Biochemist: The target is a bacterial protein annotated as a peptidylprolyl isomerase.

Target sequence: MDRTAPRDFIRVDASAIHGLGVFAKRDIPKGTRVIAYTGERTTRARLVEEARTRGRDLTYVLHVDEGHVIDGAVGGNEARFVNHACAPNCEIYVFDGVPYLYAREDIPPGAELTFDYQLQSMARERLSLRLARLRHPCTCGSPDCRGTLLSAEALRPRFYRHTRGLSPKVFQGEP

Starting minibinder: MSEELRQELRDLERDARHMRDHIAEYRRAGDTPANRNQIRIYQRGLDRVEERIVQLEDELRDLEQ

The predicted pose of the binder on its target:
């Protein structure tokens, strides 16, 4: 019985994009469910209050549905190290409250896995595009890079586009 | 190997059902730009998952010969 089944698609290693990254160990065909994004499920309201009062780290927090988030810093797996790209090779879909990373295209061995963070403020703050690029810069290297990790919803109305990814990552905004 | 492919197939078939359910839910929720965006995102995921399902079915068929 082969107990090393090919569920082990990925490896964490140093990234040229930022810090640690997640890399394919083998071919990952388009449509493959790569990994669940695990962690502590809690409410947006609780997280905002804790971040405001105690300065909680939001680095690994994903929004998963109305009012709920998953914090990958608590009981999370390697998915928390997947970096952002504006033209990513993965996309998140949520089932039964669990976000899963899926391959948008065939991913060859050695390629870094990425998804579009679509970063949003927990305080629902909206920034100008200039401030978004300054405070939340994107260095993914894509030809059509937005220059910022922020989603269109996190920008002031004149830059707003009605486009949302599933399970956007979050940052603490100004109260 | 064959059992791993069958497990992936079962998982993806369940995921496809959930994606179809989410699409139906957003359609019932009203025709807004936000809802149309959710439908678009789930539909492209569904298309990819269905393509992978066909690939898995073909692989399993080949292994059984």
């Amino acid at each position: 019985m082969d107990r090393t089944a090919p569920r082990d698609f990925i490896r964490v290693d140093a990234s040229a994009i930022h810090g640690l990254g997640v890399f394919a160990k083998r071919d990952i065909p388009k449509g493959t469910r790569v990994i669940a994004y695990t962690g502590e499920r809690t409410t947006r309201a609780r997280l905002v209050e804790e971040a405001r009062t105690r300065g909680r780290d939001l680095t690994y927090v994903l929004h998963v549905d109305e009012g709920h988030v998953i914090d990958g810093a608590v009981g999370g797996n390697e998915a928390r190290f997947v970096n952002h790209a504006c033209a990513p090779n993965c996309e998140i879909y949520v089932f039964d409250g669990v976000p899963y990373l899926y391959a948008r295209e065939d991913i060859p061995p050695g390629a870094e896995l990425t998804f579009d963070y679509q970063l949003q403020s927990m305080a629902r703050e909206r920034l100008s595009l200039r401030l978004a690029r300054l405070r939340h810069p994107c260095t993914c290297g894509s030809p059509d890079c937005r220059g910022t990790l922020l989603s269109a919803e996190a920008l002031r109305p004149r830059f707003y586009r009605h486009t949302r990814g599933l399970s956007p990552k979050v940052f603490q905004g100004e109260p | 190997m064959s059992e791993e492919l069958r497990q992936e197939l079962r998982d993806l078939e369940r995921d496809a059902r959930h994606m179809r359910d989410h699409i139906a839910e957003y359609r019932r929720a009203g025709d807004t730009p936000a809802n149309r965006n959710q439908i678009r995102i789930y539909q492209r995921g569904l298309d990819r998952v269905e393509e992978r399902i066909v690939q898995l079915e073909d692989e399993l068929r080949d292994l059984e010969q």

Structural biologist: Every structure and binding outcome here is a prediction from modeling, not a measurement.

Biochemist: What would you expect from R44K? In the binder's second helix, R44 forms a salt bridge with target E91.

Structural biologist: Expect much weaker binding, likely. K44 finds no steady partner, and packing against target L166 also goes. Lysine keeps the charge, so arginine's reach or forked tip may matter.

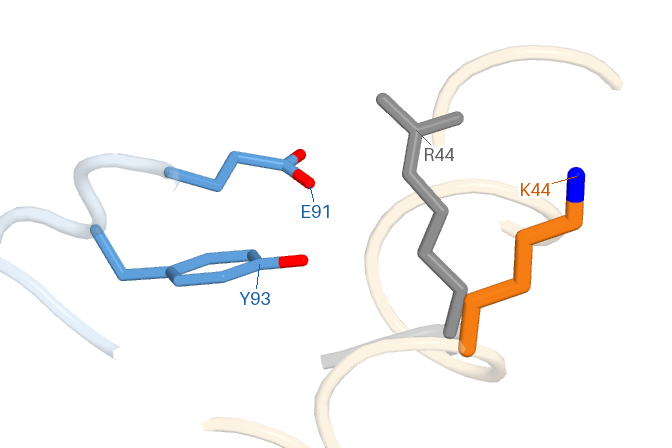
R44K near target E91 and Y93, with the old side chain gray, the new one orange and target residues blue. Only one of the repeated predictions is pictured each time, with dashes for its possible hydrogen bonds; some don't hold up in repeat predictions, and the text doesn't count them.

Biochemist: H18, in the first helix, rests against target F95. Judge H18F: does predicted binding drop?

Structural biologist: Yes, steeply. The mutant has no reliable placement on the target. Phenylalanine lacks histidine's polar nitrogens, which may be a drawback near target D96.

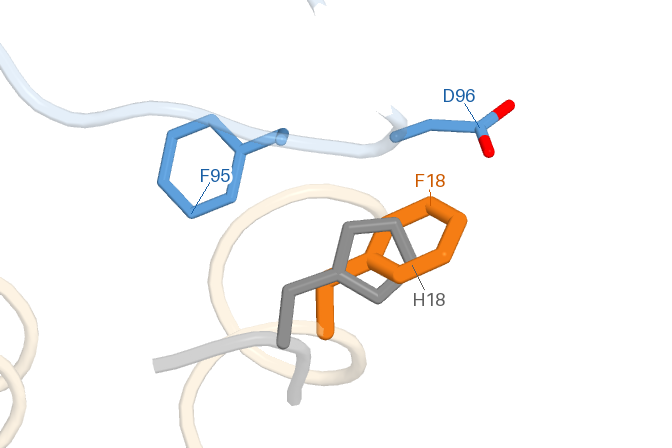
H18F near target F95 and D96.

Biochemist: Evaluate E4D against the template, our best design so far. First-helix E4 touches target A5 and lies near the like-charged D2.

Structural biologist: It probably underperforms the template. D4 makes no lasting contact, perhaps being too short. Elsewhere, binder D15 gains packing on target Y102, while binder Y42 loses target L166.

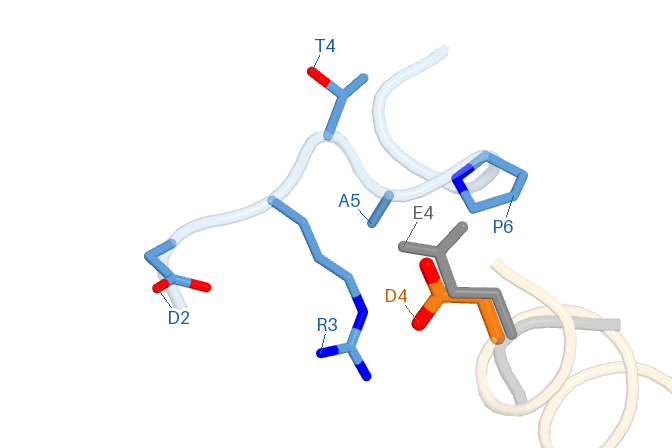
E4D beside target residues D2 through P6.

Biochemist: Is predicted binding diminished in E4Q+R48E? Besides E4's contacts, this involves second-helix R48, which lies against target K30 and R104, bonds to R104's backbone and pairs with E91.

Structural biologist: Yes, greatly, and the docking becomes uncertain. Reversing the charge facing target E91 is a plausible cause, but the edits aren't separated.

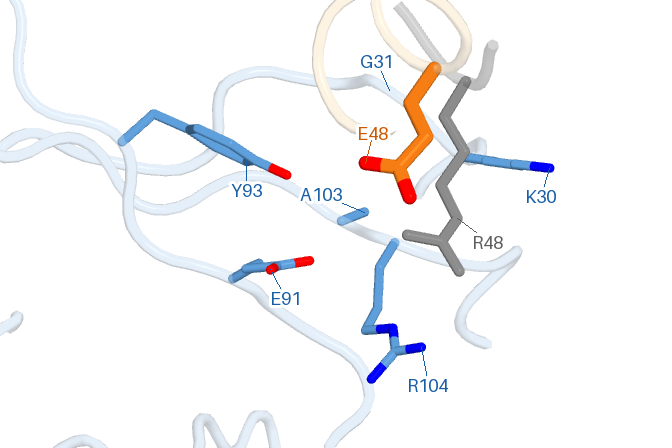
R48E among target K30, E91, Y93 and R104.

Biochemist: What would you expect from Y42R+R44Y? Second-helix Y42 contacts target Y93 and L166, and R44 pairs with E91.

Structural biologist: Expect far weaker binding, with no dependable pose. Exchanging ring and charge may leave each without its partner, though either edit could be responsible.

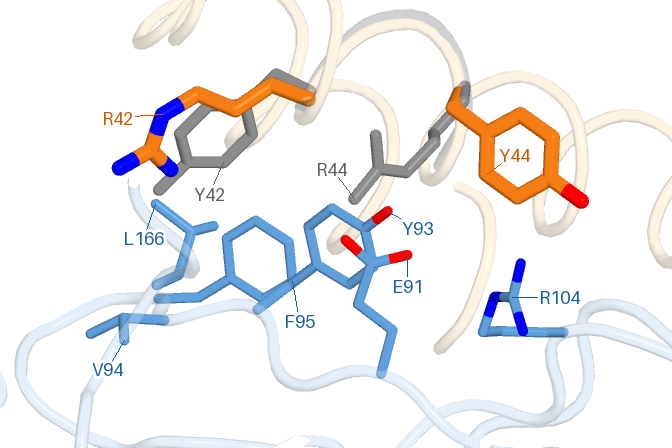
Y42R+R44Y overlaid on the earlier pose, near target E91, Y93, F95 and L166.

Biochemist: Judge L12Y+P33R: does predicted binding drop? First-helix L12 only grazes target G31, R33 and Y102, while second-helix P33 has no regular partner.

Structural biologist: Yes, sharply, and no convincing complex emerges. The contacts don't explain it, though a bulkier ring or a lost proline could disturb the binder's own helices.

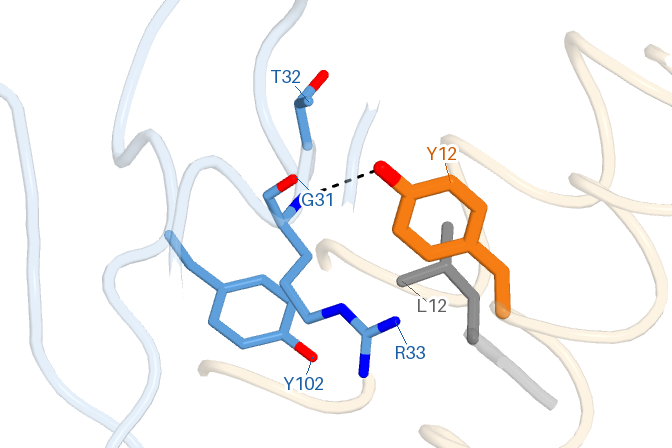
L12Y near target G31, T32, R33 and Y102.

Biochemist: Evaluate H18Y+N37W. H18 touches target F95, and second-helix N37 hydrogen-bonds to the backbone of target R164.

Structural biologist: It probably falls far short of the template, and its placement is unresolved. A larger ring at 18 or the removal of asparagine's amide could be costly.

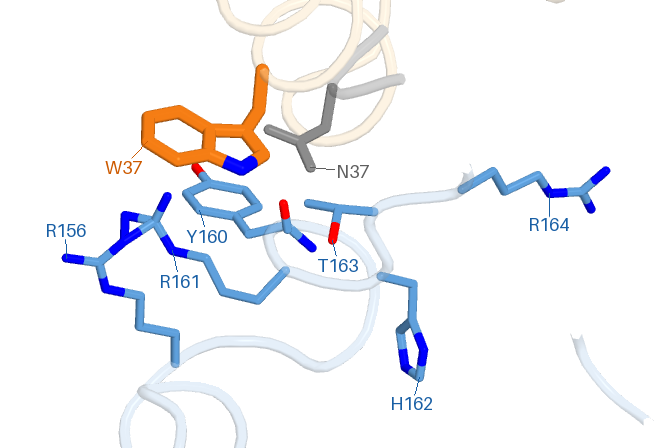
N37W near target Y160, H162, T163 and R164.

Biochemist: Is predicted binding diminished in H18N+R44F? These residues meet target F95 and E91, respectively.

Structural biologist: Yes, severely, with no trustworthy pose. Asparagine offers less packing surface and phenylalanine cannot form a salt bridge, so both are suspects.

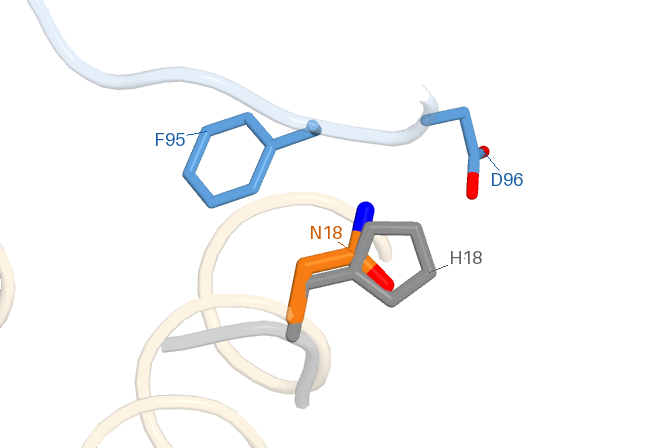
H18N overlaid on the earlier pose, near target F95 and D96.

Biochemist: What would you expect from H18R+M19F? H18 touches target F95, and neighboring M19 lies against Y93 and F95.

Structural biologist: Expect stronger binding, probably, so this becomes the template. R18 keeps the F95 contact and adds a salt bridge to target D96, while F19 spans target Y93, F95 and Y102. Binder Y42 also gains target F95 and a bond to V94's backbone, though binder D11 and D15 lose some packing. Charge pairing and a fuller aromatic fit may both contribute.

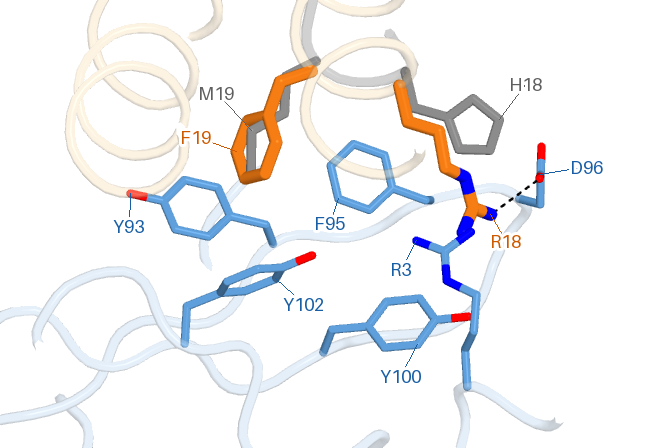
H18R+M19F against target Y93, F95, D96 and Y102.

Biochemist: First-helix R14 has no stable target contact in this template. Judge R14E: does predicted binding drop?

Structural biologist: No, it holds about steady, and the template stays. E14 pairs with target R3, and binder D11 with target R3 and R7, while binder R52 loses target G31. Salt bridges to the target's N-terminal segment may be too exposed to add much.

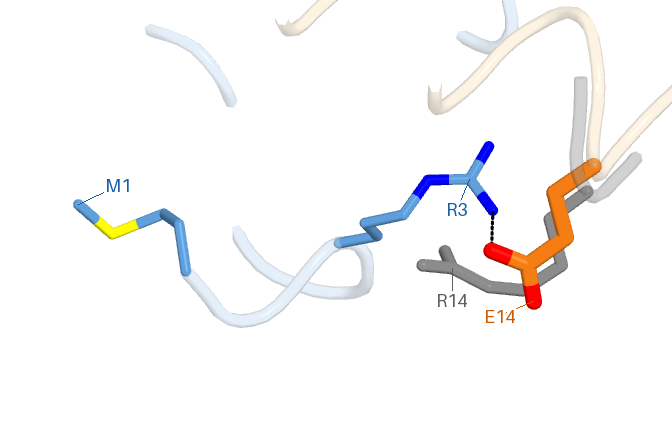
R14E near target M1 and R3.

Biochemist: Evaluate Y42H. Y42 now packs against target Y93 and F95 and bonds to the backbone of V94.

Structural biologist: It probably outperforms the template, and is carried forward. H42 retains only Y93, and binder R48 loses a hydrogen bond to that residue, but binder H22 regains target F95. The smaller ring may let the helices settle better, though the contacts don't clearly explain the gain.

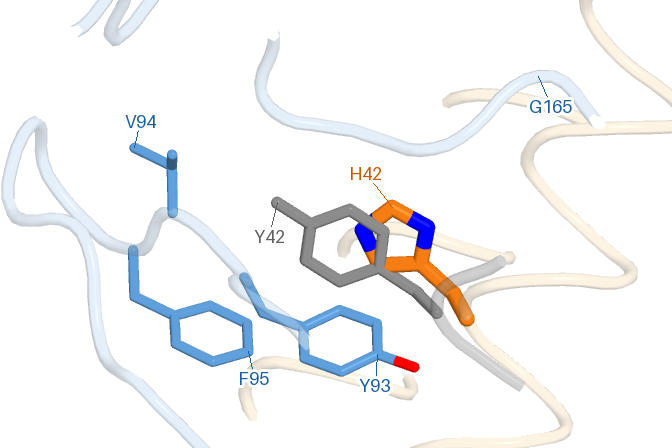
Y42H near target Y93, V94 and F95.

Biochemist: Is predicted binding diminished in R48W? R48 still contacts target K30 and R104, with its backbone bond and its salt bridge to E91.

Structural biologist: No, it is roughly unchanged, so we keep R48. Tryptophan lies across target K30, E91, Y93 and R104. Broad packing, plus relief from repulsion by R104, may offset the lost polar bonds.

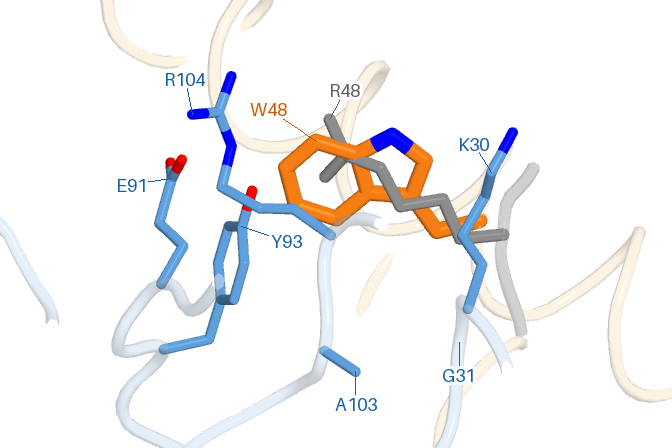
R48W among target K30, E91, Y93 and R104.

Biochemist: What would you expect from D11R+R52E? First-helix D11 pairs with target R33, and second-helix R52 rests on the target loop at P29 and G31.

Structural biologist: Expect much weaker binding, with no well-defined docking. R11 would face another positive charge, and E52 might cover the loop less well, but I can't divide the blame.

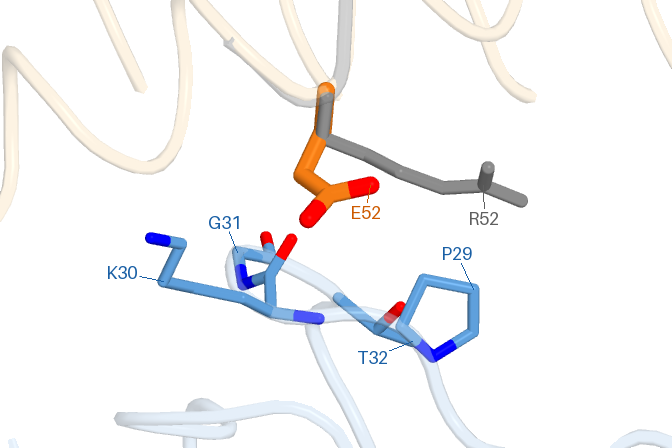
R52E overlaid on the earlier pose, beside target P29, K30, G31 and T32.

Biochemist: First-helix D15 packs and pairs with target R33 and hydrogen-bonds to Y102. Judge D15T: does predicted binding drop?

Structural biologist: Yes, heavily, and the binder has no credible pose. Threonine lacks the carboxylate that probably ties those target residues together, and its branched shape suits helices less well.

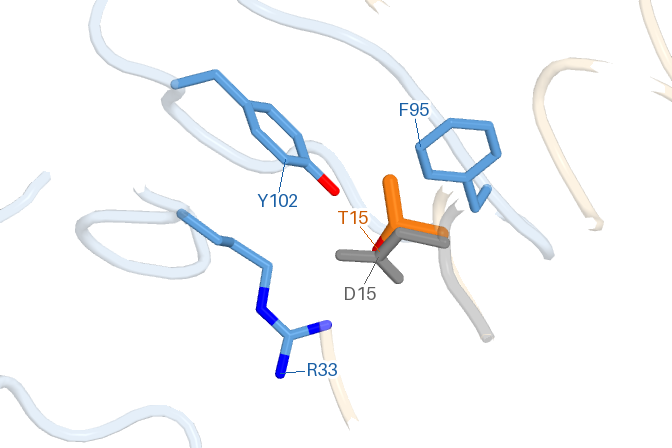
D15T overlaid on the earlier pose, near target R33, F95 and Y102.

Biochemist: Evaluate R18M+F19M. R18 touches target F95 and pairs with D96, though it lies near the like-charged R33. F19 covers target Y93, F95 and Y102.

Structural biologist: It probably underperforms the template by a wide margin. M18 touches F95 and D96 without a salt bridge, and M19 no longer reaches Y102. Either loss could matter.

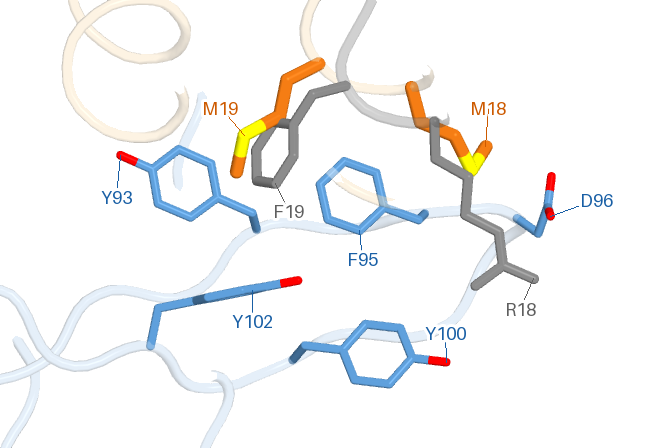
R18M+F19M against target Y93, F95, D96 and Y102.

Biochemist: Is predicted binding diminished with R18L alone, changing that same partner of target F95 and D96?

Structural biologist: Yes, greatly. L18 still touches F95, but the D96 bridge disappears and the binder shifts, pulling its V49 off target Y102 and its R52 off target G31. Since F19 remains, this suggests arginine itself matters, with hydrophobic contact alone insufficient at 18.

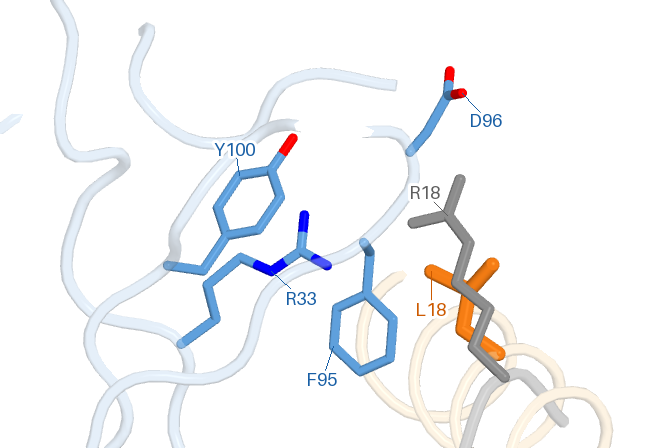
R18L near target R33, F95 and D96.

Biochemist: What would you expect from I41R? Second-helix I41 packs against target Y93 and L166, and its backbone hydrogen-bonds to Y93.

Structural biologist: Expect stronger binding, probably, making this the template. R41 gives up L166 but keeps both interactions with Y93, packs and pairs with target E91, and bonds to the backbone of target I92. Binder R44 loses its E91 bridge, so R41 seems to take over that role while also gripping the strand.

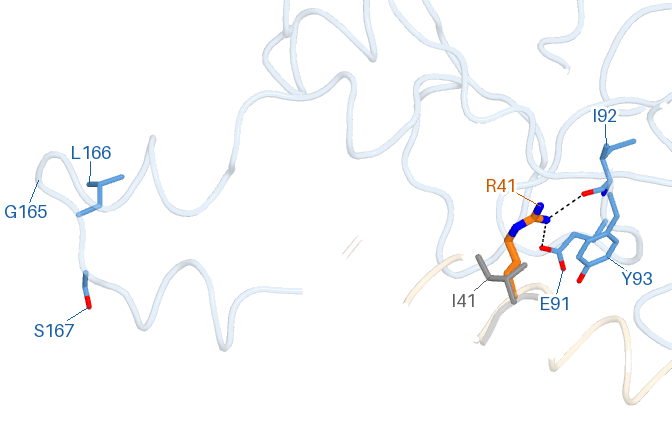
R41 replacing I41 near target E91, I92, Y93 and L166.

Biochemist: Which design comes out best overall?

Structural biologist: The one carrying H18R+M19F+I41R+Y42H, which has a confidently modeled interface and is predicted to bind far better than the start.

Final sequence: MSEELRQELRDLERDARRFRDHIAEYRRAGDTPANRNQIRRHQRGLDRVEERIVQLEDELRDLEQ

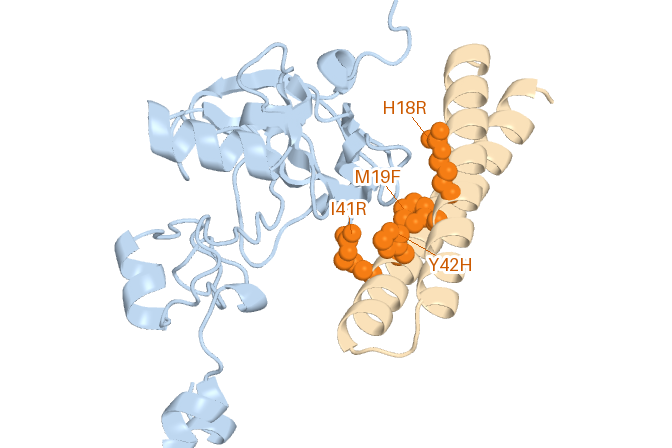
The final complex, with the target pale blue, the binder pale orange and side chains differing from the start as orange spheres.

Biochemist: So what does this target want from a binder?

Structural biologist: The predictions favor covering its aromatic strand residues Y93, F95 and Y102, with complementary charges around them. On the binder, F19, H22, H42 and V49 supply that cover, and G45's backbone bonds to target Y93. Histidine is preferred to tyrosine at 42, while phenylalanine's benefit at 19 is never isolated.

Around that patch, they favor long, positive arginines at binder 18 and 41, reaching target D96 and E91, and aspartate at 15 for target R33 and Y102. Binder D11 also pairs with target R33, and binder E51 and R52 meet the target's P29 to G31 loop. Position 48 accepts arginine or tryptophan, both able to lie across target K30 and R104.

They disfavor hydrophobic replacements at 18, threonine at 15 and, in the starting design, lysine at 44 or aspartate at 4. Charge reversals at 11, 48 and 52 look risky, though each appears only in a double mutant. Extra salt bridges to the target's N-terminal segment bring no clear predicted gain.